# A nanobody against a YCII-related domain

An isoleucine stood out on one helix of the target, a YCII-related domain-containing protein. Flanked by a leucine and a glutamate, it offered the binder, a nanobody, both a hydrophobic side chain to cover and a backbone to hydrogen bond with. All structures and outcomes described here came from computation, and none was measured in an experiment.

Target sequence: MPLFVVTCTDNEGTVEKRLATRPKHVERLQKLDDEGKLIVAGAMPKEFGNPQAGFYGSTIIVDFESREALDAWLQEEPFLIEGIYAHIDVKPFNKAFPKE

Starting nanobody: EVQLVESGGGLVQAGGSLRLFCAASGFSVRTSFIAWLRQAPGKRREWVALISIKGTTSYADSVKDRFTISRDNAKNTVSLQMNSLKPEDTAIYFCARISIGEPPLWGQGTQVTVSS

Modelled complex:
């Protein structure tokens, strides 16, 4: 069961576009979560409780059958297509904690 | 051997038009996410426009309806048509290939100067 950590970095000045695009982004994450494939996903805010201060980006840890399948899914990411993400880093992930 | 080269920058009066080109070598623009970004003096580099692998285009609000990104697969180029230029559009314009799991590939940039 391959896990990947996906770390996405936001472009500067994209807070309003991110907030407007977020429903499409969340819909994709909800589908993964419904399939039991989403370990964790979240935004990395510059300031807790203040979304207008902006975001460093997003992090997700996700189960995909292969790196190729994950890359295909990421190519359709609304935050990438709408220019919110400047780049996406992907690394394999071995979950050590929490223990089941 | 993989590179992007921008061209078409220059000096233009406000209200004028300019077309930038981004020529790719060593890979195909047809199967790539290509973006234009710009950096004004003393400012952070900001995203301007993007064309996705499927050809979907998106624009920063500040340039929407004035700028058009397009792809020419035969010439392996991406272009940025800039109309109704304003002094605040003055910047170095960069094209970039956005990759998943690898750093973006950047061009050297081309200067656009809009005089009033």
């Amino acid at each position: 069961m391959p896990l990947f950590v996906v770390t996405c970095t936001d472009n500067e000045g994209t807070v309003e576009k991110r907030l407007a695009t977020r429903p499409k982004h969340v819909e994709r994450l909800q589908k993964l979560d419904d399939e039991g494939k989403l370990i964790v996903a979240g935004a990395m805010p510059k300031e807790f409780g203040n979304p207008q201060a902006g975001f460093y980006g997003s992090t997700i840890i996700v189960d995909f059958e292969s790196r190729e399948a994950l890359d295909a899914w990421l190519q359709e990411e609304p935050f990438l297509i709408e220019g919110i993400y400047a780049h996406i880093d992907v690394k394999p992930f071995n979950k050590a904690f929490p223990k089941e | 051997e993989v590179q992007l080269v921008e061209s078409g920058g220059g000096l233009v009066q406000a209200g004028g038009s300019l077309r930038l080109f981004c020529a790719a070598s060593g890979f195909s623009v047809r199967t790539s996410f290509i973006a234009w970004l710009r950096q004004a003096p003393g400012k952070r580099r900001e995203w301007v426009a993007l064309i996705s692998i499927k050809g979907t285009t998106s624009y920063a609000d500040s340039v929407k309806d004035r700028f058009t990104i397009s792809r020419d697969n035969a010439k392996n180029t991406v272009s940025l048509q800039m109309n109704s230029l304003k002094p605040e559009d003055t910047a170095i314009y960069f094209c970039a290939r956005i990759s998943i799991g690898e750093p973006p590939l950047w061009g050297q940039g081309t200067q656009v100067t809009v005089s009033s």

Residues are numbered sequentially along each chain, not by an antibody scheme. That isoleucine was target I81, which the binder's CDR1 and CDR2 approached, while CDR3 reached the strand around target I88. Each design added one mutation to the incumbent, the best design up to that point, and was compared with it.

## CDR3 and the edge of CDR1

The first design changed I to L at position 98, in CDR3, and predicted affinity was lower. Binder I98 had grazed target L80 and A86, whereas the leucine grazed target Y85 and A86. The two side chains are equal in size and similarly hydrophobic, so shape probably mattered, though such faint contacts were thin evidence.

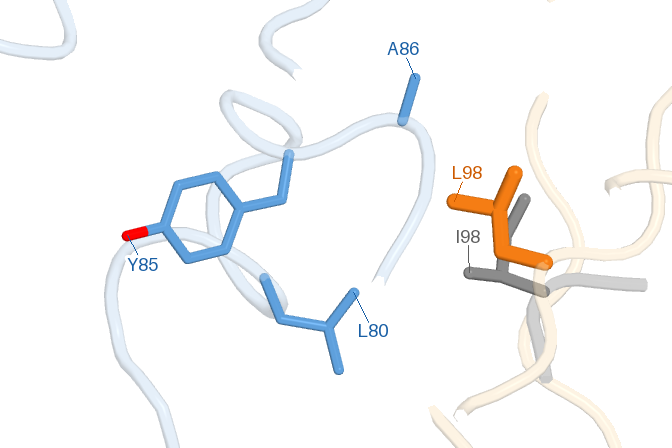
I to L at position 98 near target L80, Y85 and A86, with the old side chain gray, the new one orange and target residues blue. In every panel, a dashed line is a polar contact in that particular model; some don't hold up in repeat predictions, and the text doesn't count them.

Changing T to S at position 31, in CDR1, left predicted affinity about the same. Neither residue held a steady contact with the target, so the lost methyl group apparently had little to do at the interface. The incumbent kept its threonine.

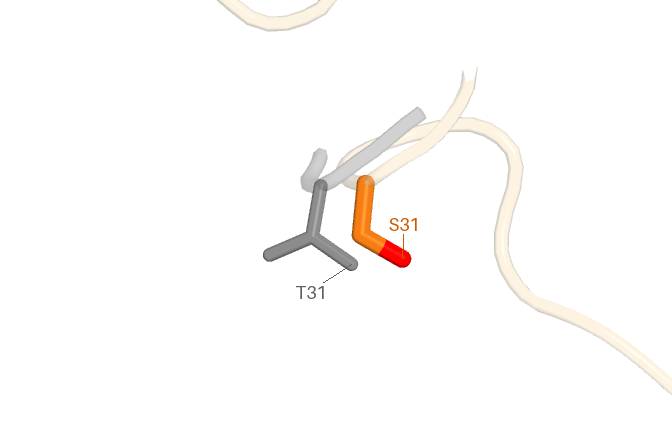
T to S at position 31, with no target residue near enough to draw.

The mutation of P to R at position 104, in CDR3, was disfavored by the calculation. The proline had rested against target H87, and the arginine lay against target A86 instead. A long, flexible, charged side chain had replaced a rigid ring without finding a salt bridge or hydrogen bond, which may have been the cost.

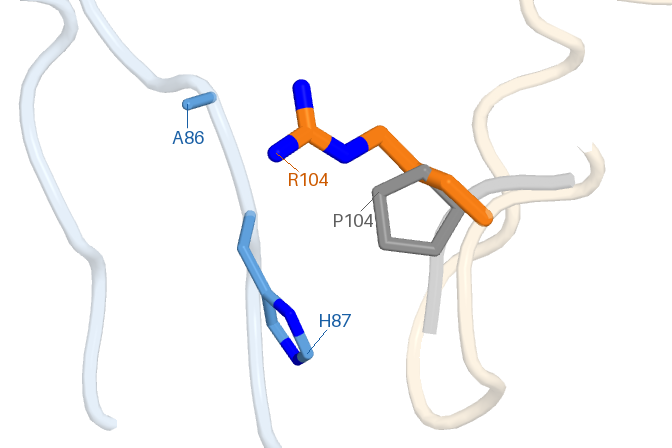
P to R at position 104, beside target A86 and H87.

## The target's helix and neighboring strand

With S to Y at position 58, in CDR2, the design was far less likely to bind, by the model. The serine had hydrogen bonded to the backbone of target I81 and sat against target E82. The tyrosine variant could not be placed reliably. A large ring presumably could not fit where a small hydroxyl group had approached the backbone so closely.

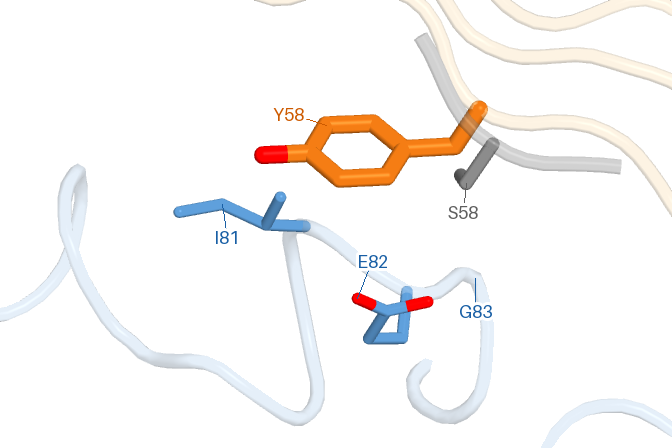
S to Y at position 58, beside target I81, E82 and G83.

A change of I to N at position 98 was expected to reduce affinity greatly. The light touch of binder I98 on target L80 and A86 gave way to an uncertain binding mode. Taken with the leucine result, this suggested that both hydrophobicity and branching mattered here, perhaps in supporting CDR3 itself.

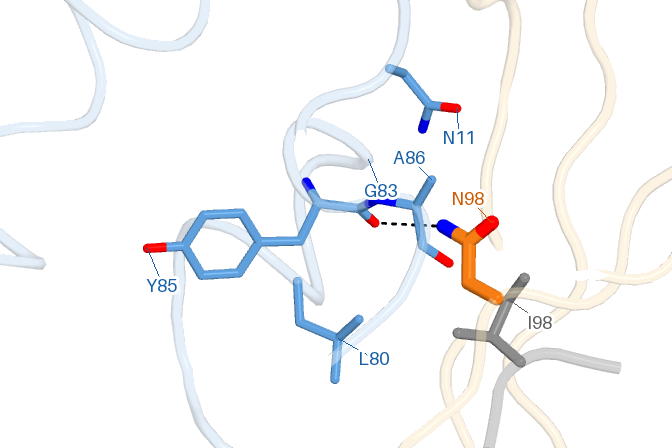
I to N at position 98, with target N11, L80, G83, Y85 and A86.

The design carrying P to L at position 104 scored far below the incumbent. The model found no dependable arrangement to compare with the proline's contact on target H87. Like arginine, leucine may have given up proline's restraint on the loop without supplying a compensating polar bond.

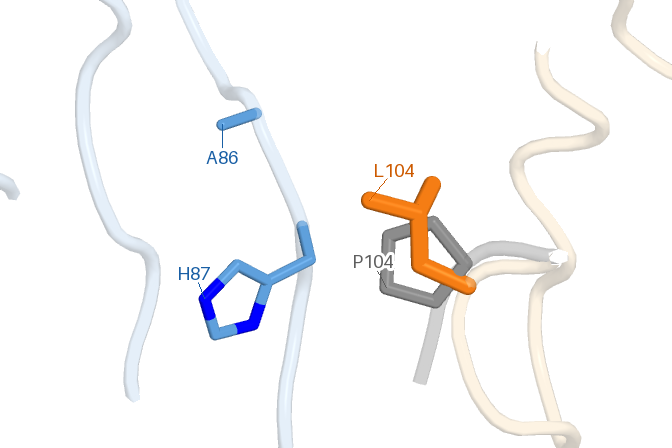
P to L at position 104, with the variant laid onto the earlier design's pose beside target A86 and H87.

Changing G to D at position 101, in CDR3, was strongly disfavored by the calculation. The glycine had formed a backbone-to-backbone hydrogen bond with target I88, and with aspartate the complex became uncertain. Such a bond brings two main chains close together, which may have left no room for a side chain. Nearby target D89 could also have repelled the added charge.

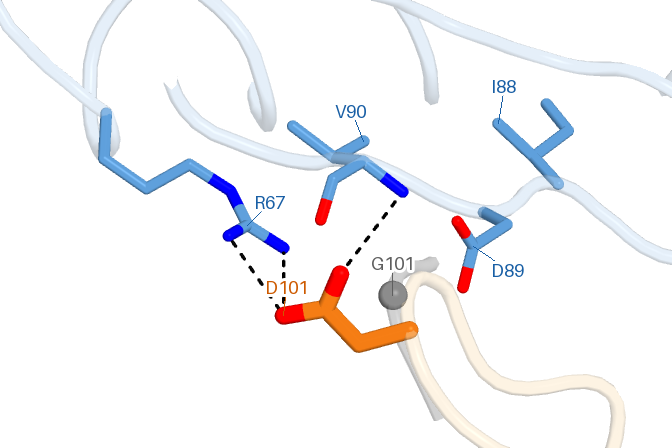
G to D at position 101, with target R67, I88, D89 and V90.

For G to T at position 101, predicted affinity was also much lower. Again no reliable pose emerged to preserve the bond with target I88. Because threonine is neutral, charge could not account for both results. The likelier common cause was a need for glycine's small size or its unusual backbone freedom.

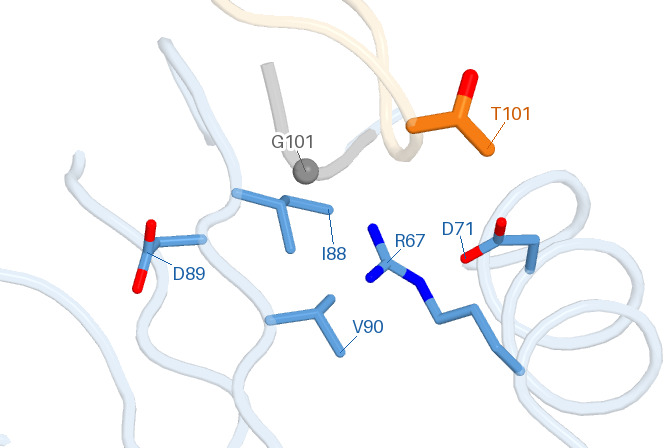
G to T at position 101, with target R67, D71, I88, D89 and V90.

The mutation of S to T at position 58 was expected to reduce affinity. Threonine still touched target E82 but lost the hydrogen bond to the backbone of target I81. It retained a hydroxyl, so the extra methyl group probably kept that hydroxyl from lining up with its partner.

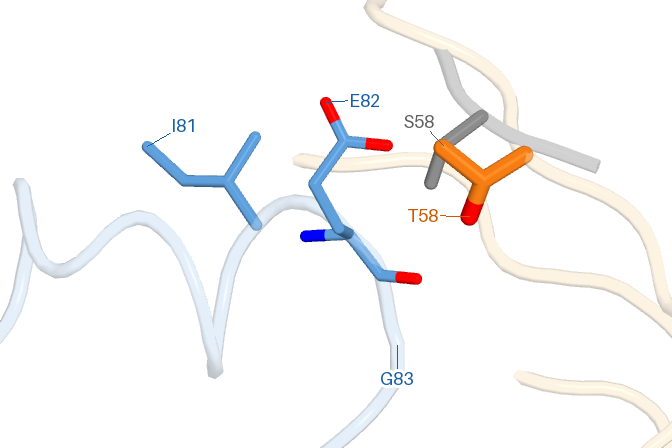
S to T at position 58, beside target I81, E82 and G83.

With S to Y at position 99, in CDR3, the design scored below the incumbent. The serine had only brushed target I88, and the position of the tyrosine variant on the target was unclear. So slight a contact did not explain the decline.

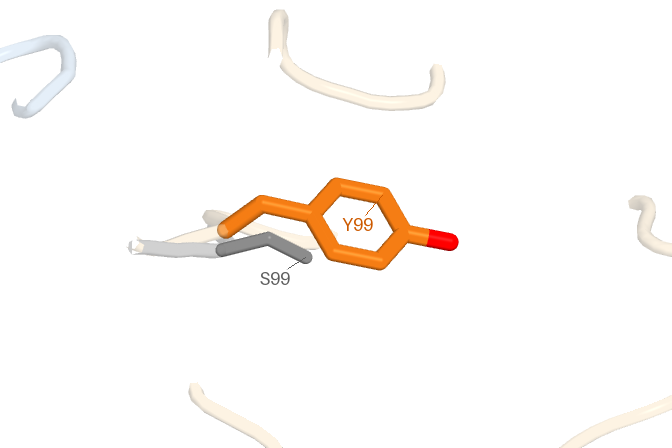
S to Y at position 99, with no target residue close enough to show.

Changing S to R at position 58 made the design less likely to bind, by the model. Arginine stayed against target E82 and formed a salt bridge with it, but the hydrogen bond to target I81 disappeared. Binder F33 also lost contact with target Q75, and framework residue W47 with target E82. An exposed salt bridge competes with water and often adds little. All the replacements at position 58 pointed to a snug site suited to serine.

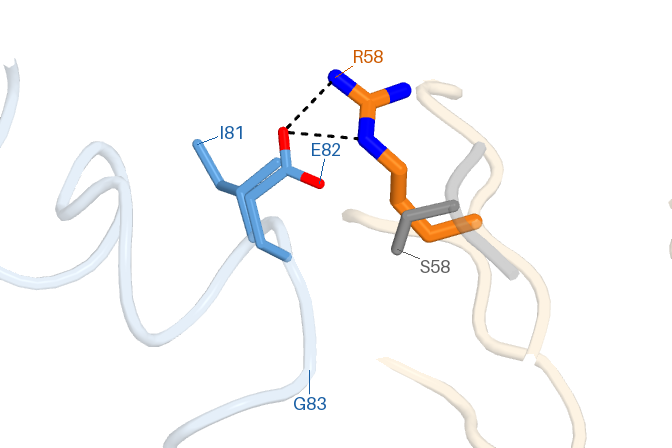
S to R at position 58, beside target I81, E82 and G83.

Predicted affinity was lower for S to F at position 99. As with tyrosine, the serine's faint contact with target I88 gave way to an unresolved pose. The two aromatic residues fared alike with or without a hydroxyl, so their bulk may have disturbed the loop.

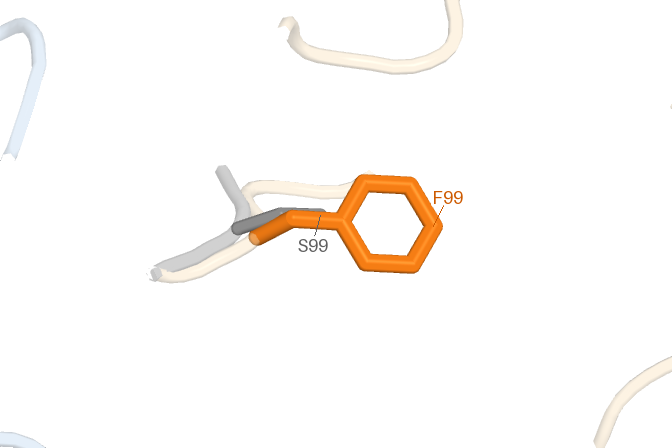
S to F at position 99, with no target residue within drawing range.

The mutation of I to N at position 100, in CDR3, was expected to reduce affinity sharply. Binder I100 had nestled among target L74, Q75, L80 and I88, and the asparagine variant could not be positioned with confidence. This largely hydrophobic patch probably offered an amide few partners to replace the water it would have to shed.

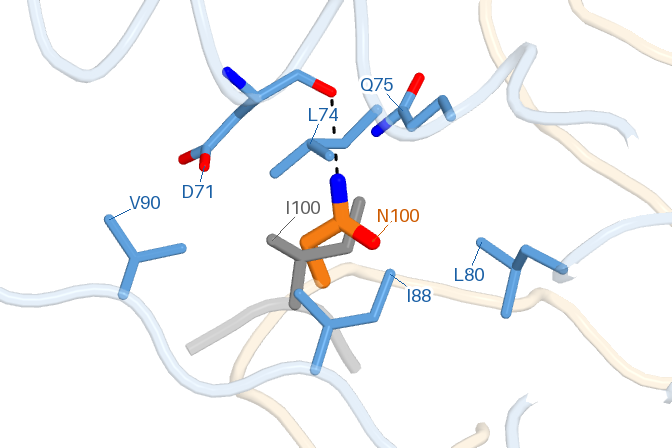
I to N at position 100, with target D71, L74, Q75, L80, I88 and V90.

## CDR1 and the loops on either side

The design with F to L at position 33, in CDR1, was favored by the calculation and became the incumbent. Phenylalanine had covered target Q75, L80 and I81, while leucine touched only target L80. Binder I100 gained a contact with target D71. Meanwhile, binder W47 drew away from target N11, binder T56 from target I81, and binder P104 from target H87. These contacts alone did not explain the gain, although a smaller hydrophobic side chain may have let the loops settle more comfortably against the helix.

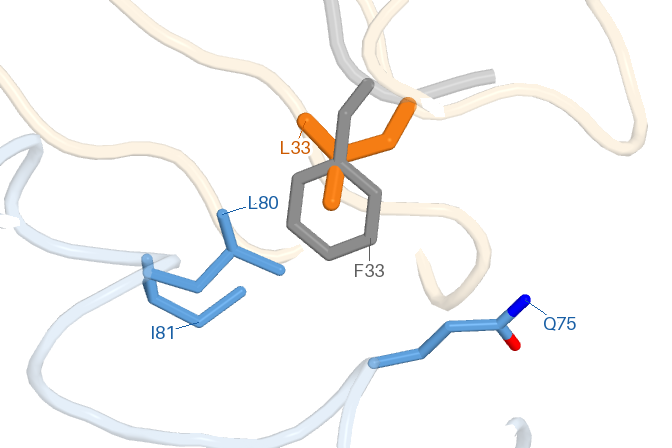
F to L at position 33, beside target Q75, L80 and I81.

With L33 carried forward, Y to F at position 59, in CDR2, scored about level with the incumbent. Both residues hydrogen bonded to target K17 through their own backbone, so removing the side-chain hydroxyl left that bond intact. The tyrosine stayed.

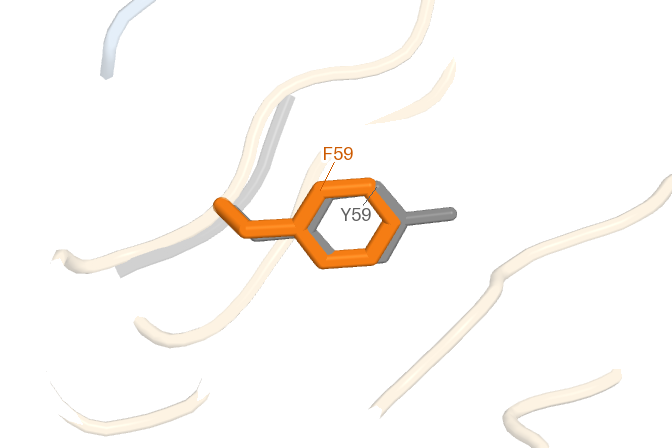
Y to F at position 59, with no target residue near enough to draw.

Changing P to H at position 104 was expected to enhance affinity, and this design, with both L33 and H104, became the incumbent. The proline had by then only skimmed target A86 and H87, whereas histidine hydrogen bonded to the backbone of target A86. Contacts also formed between binder L33 and target Q75, binder S52 and target I81, and binder I98 and target L80, while binder I100 left target D71.

The compact, polar ring seemed to supply the bond that arginine had not made and a leucine side chain could not. Those variants had been tested with F33 still in place, however, so the comparison was imperfect.

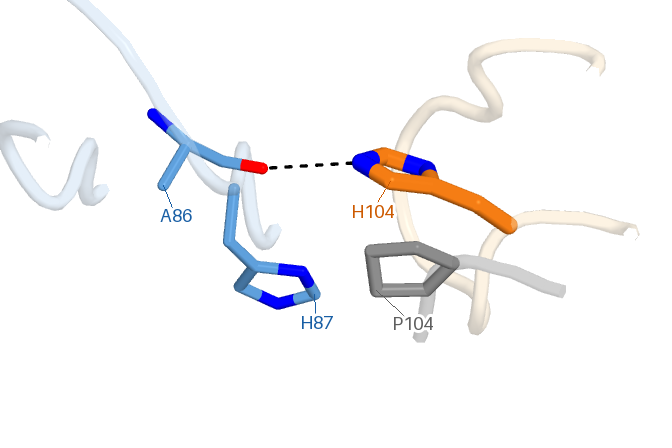
P to H at position 104, beside target A86 and H87.

With K to Y at position 54, in CDR2, predicted affinity fell far below the incumbent's. Tyrosine still lay against target E76 but could not form lysine's salt bridge with it. Binder S52 also lost contact with target I81, and the backbone of binder I100 lost a hydrogen bond to target R67. The charge pair probably helped hold the wider interface in register, and the mutation was not kept.

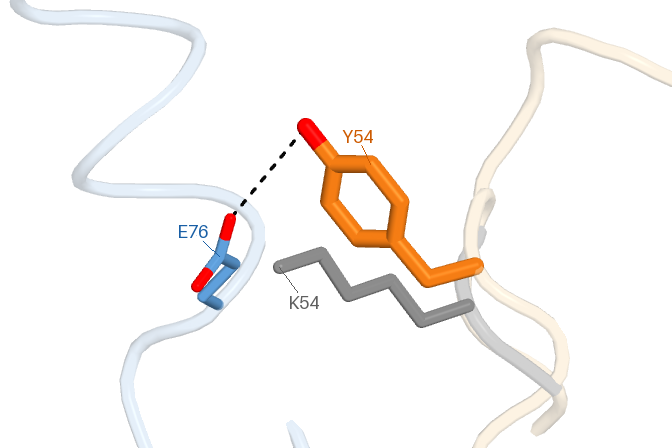
K to Y at position 54, beside target E76.

## The whole interface

The best design combined F to L at position 33 with P to H at position 104. It scored far above the starting nanobody, and its modelled interface was of moderate confidence.

Final nanobody: EVQLVESGGGLVQAGGSLRLFCAASGFSVRTSLIAWLRQAPGKRREWVALISIKGTTSYADSVKDRFTISRDNAKNTVSLQMNSLKPEDTAIYFCARISIGEPHLWGQGTQVTVSS

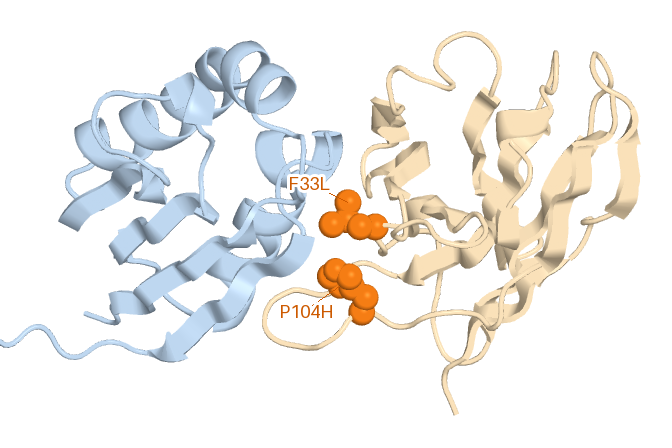
The final complex, with the target pale blue, the binder pale orange and the side chains that differ from the start as orange spheres.

Against the target's helix, the predictions favored hydrophobic side chains of moderate size: binder I100 in the patch around target L74, Q75 and I88, binder I98 against target L80, and leucine over phenylalanine at binder position 33. Binder W47, L50, S52 and I53 added to this surface but were not varied.

Around that core, the model preferred precisely placed polar bonds. Binder S58 reached the backbone of target I81, binder G101 paired with the backbone of target I88, binder H104 bonded to the backbone of target A86, and binder K54 supplied a positive charge for target E76. Binder positions 31 and 59 tolerated the conservative changes tried.

The predictions argued against larger residues at binder positions 58 and 101, aromatic rings at 99, asparagine at 98 or 100, leucine at 98 or 104, arginine at 104, and trading the charge at 54 for tyrosine. Overall, they favored a close fit with well-aligned backbone hydrogen bonds over added bulk.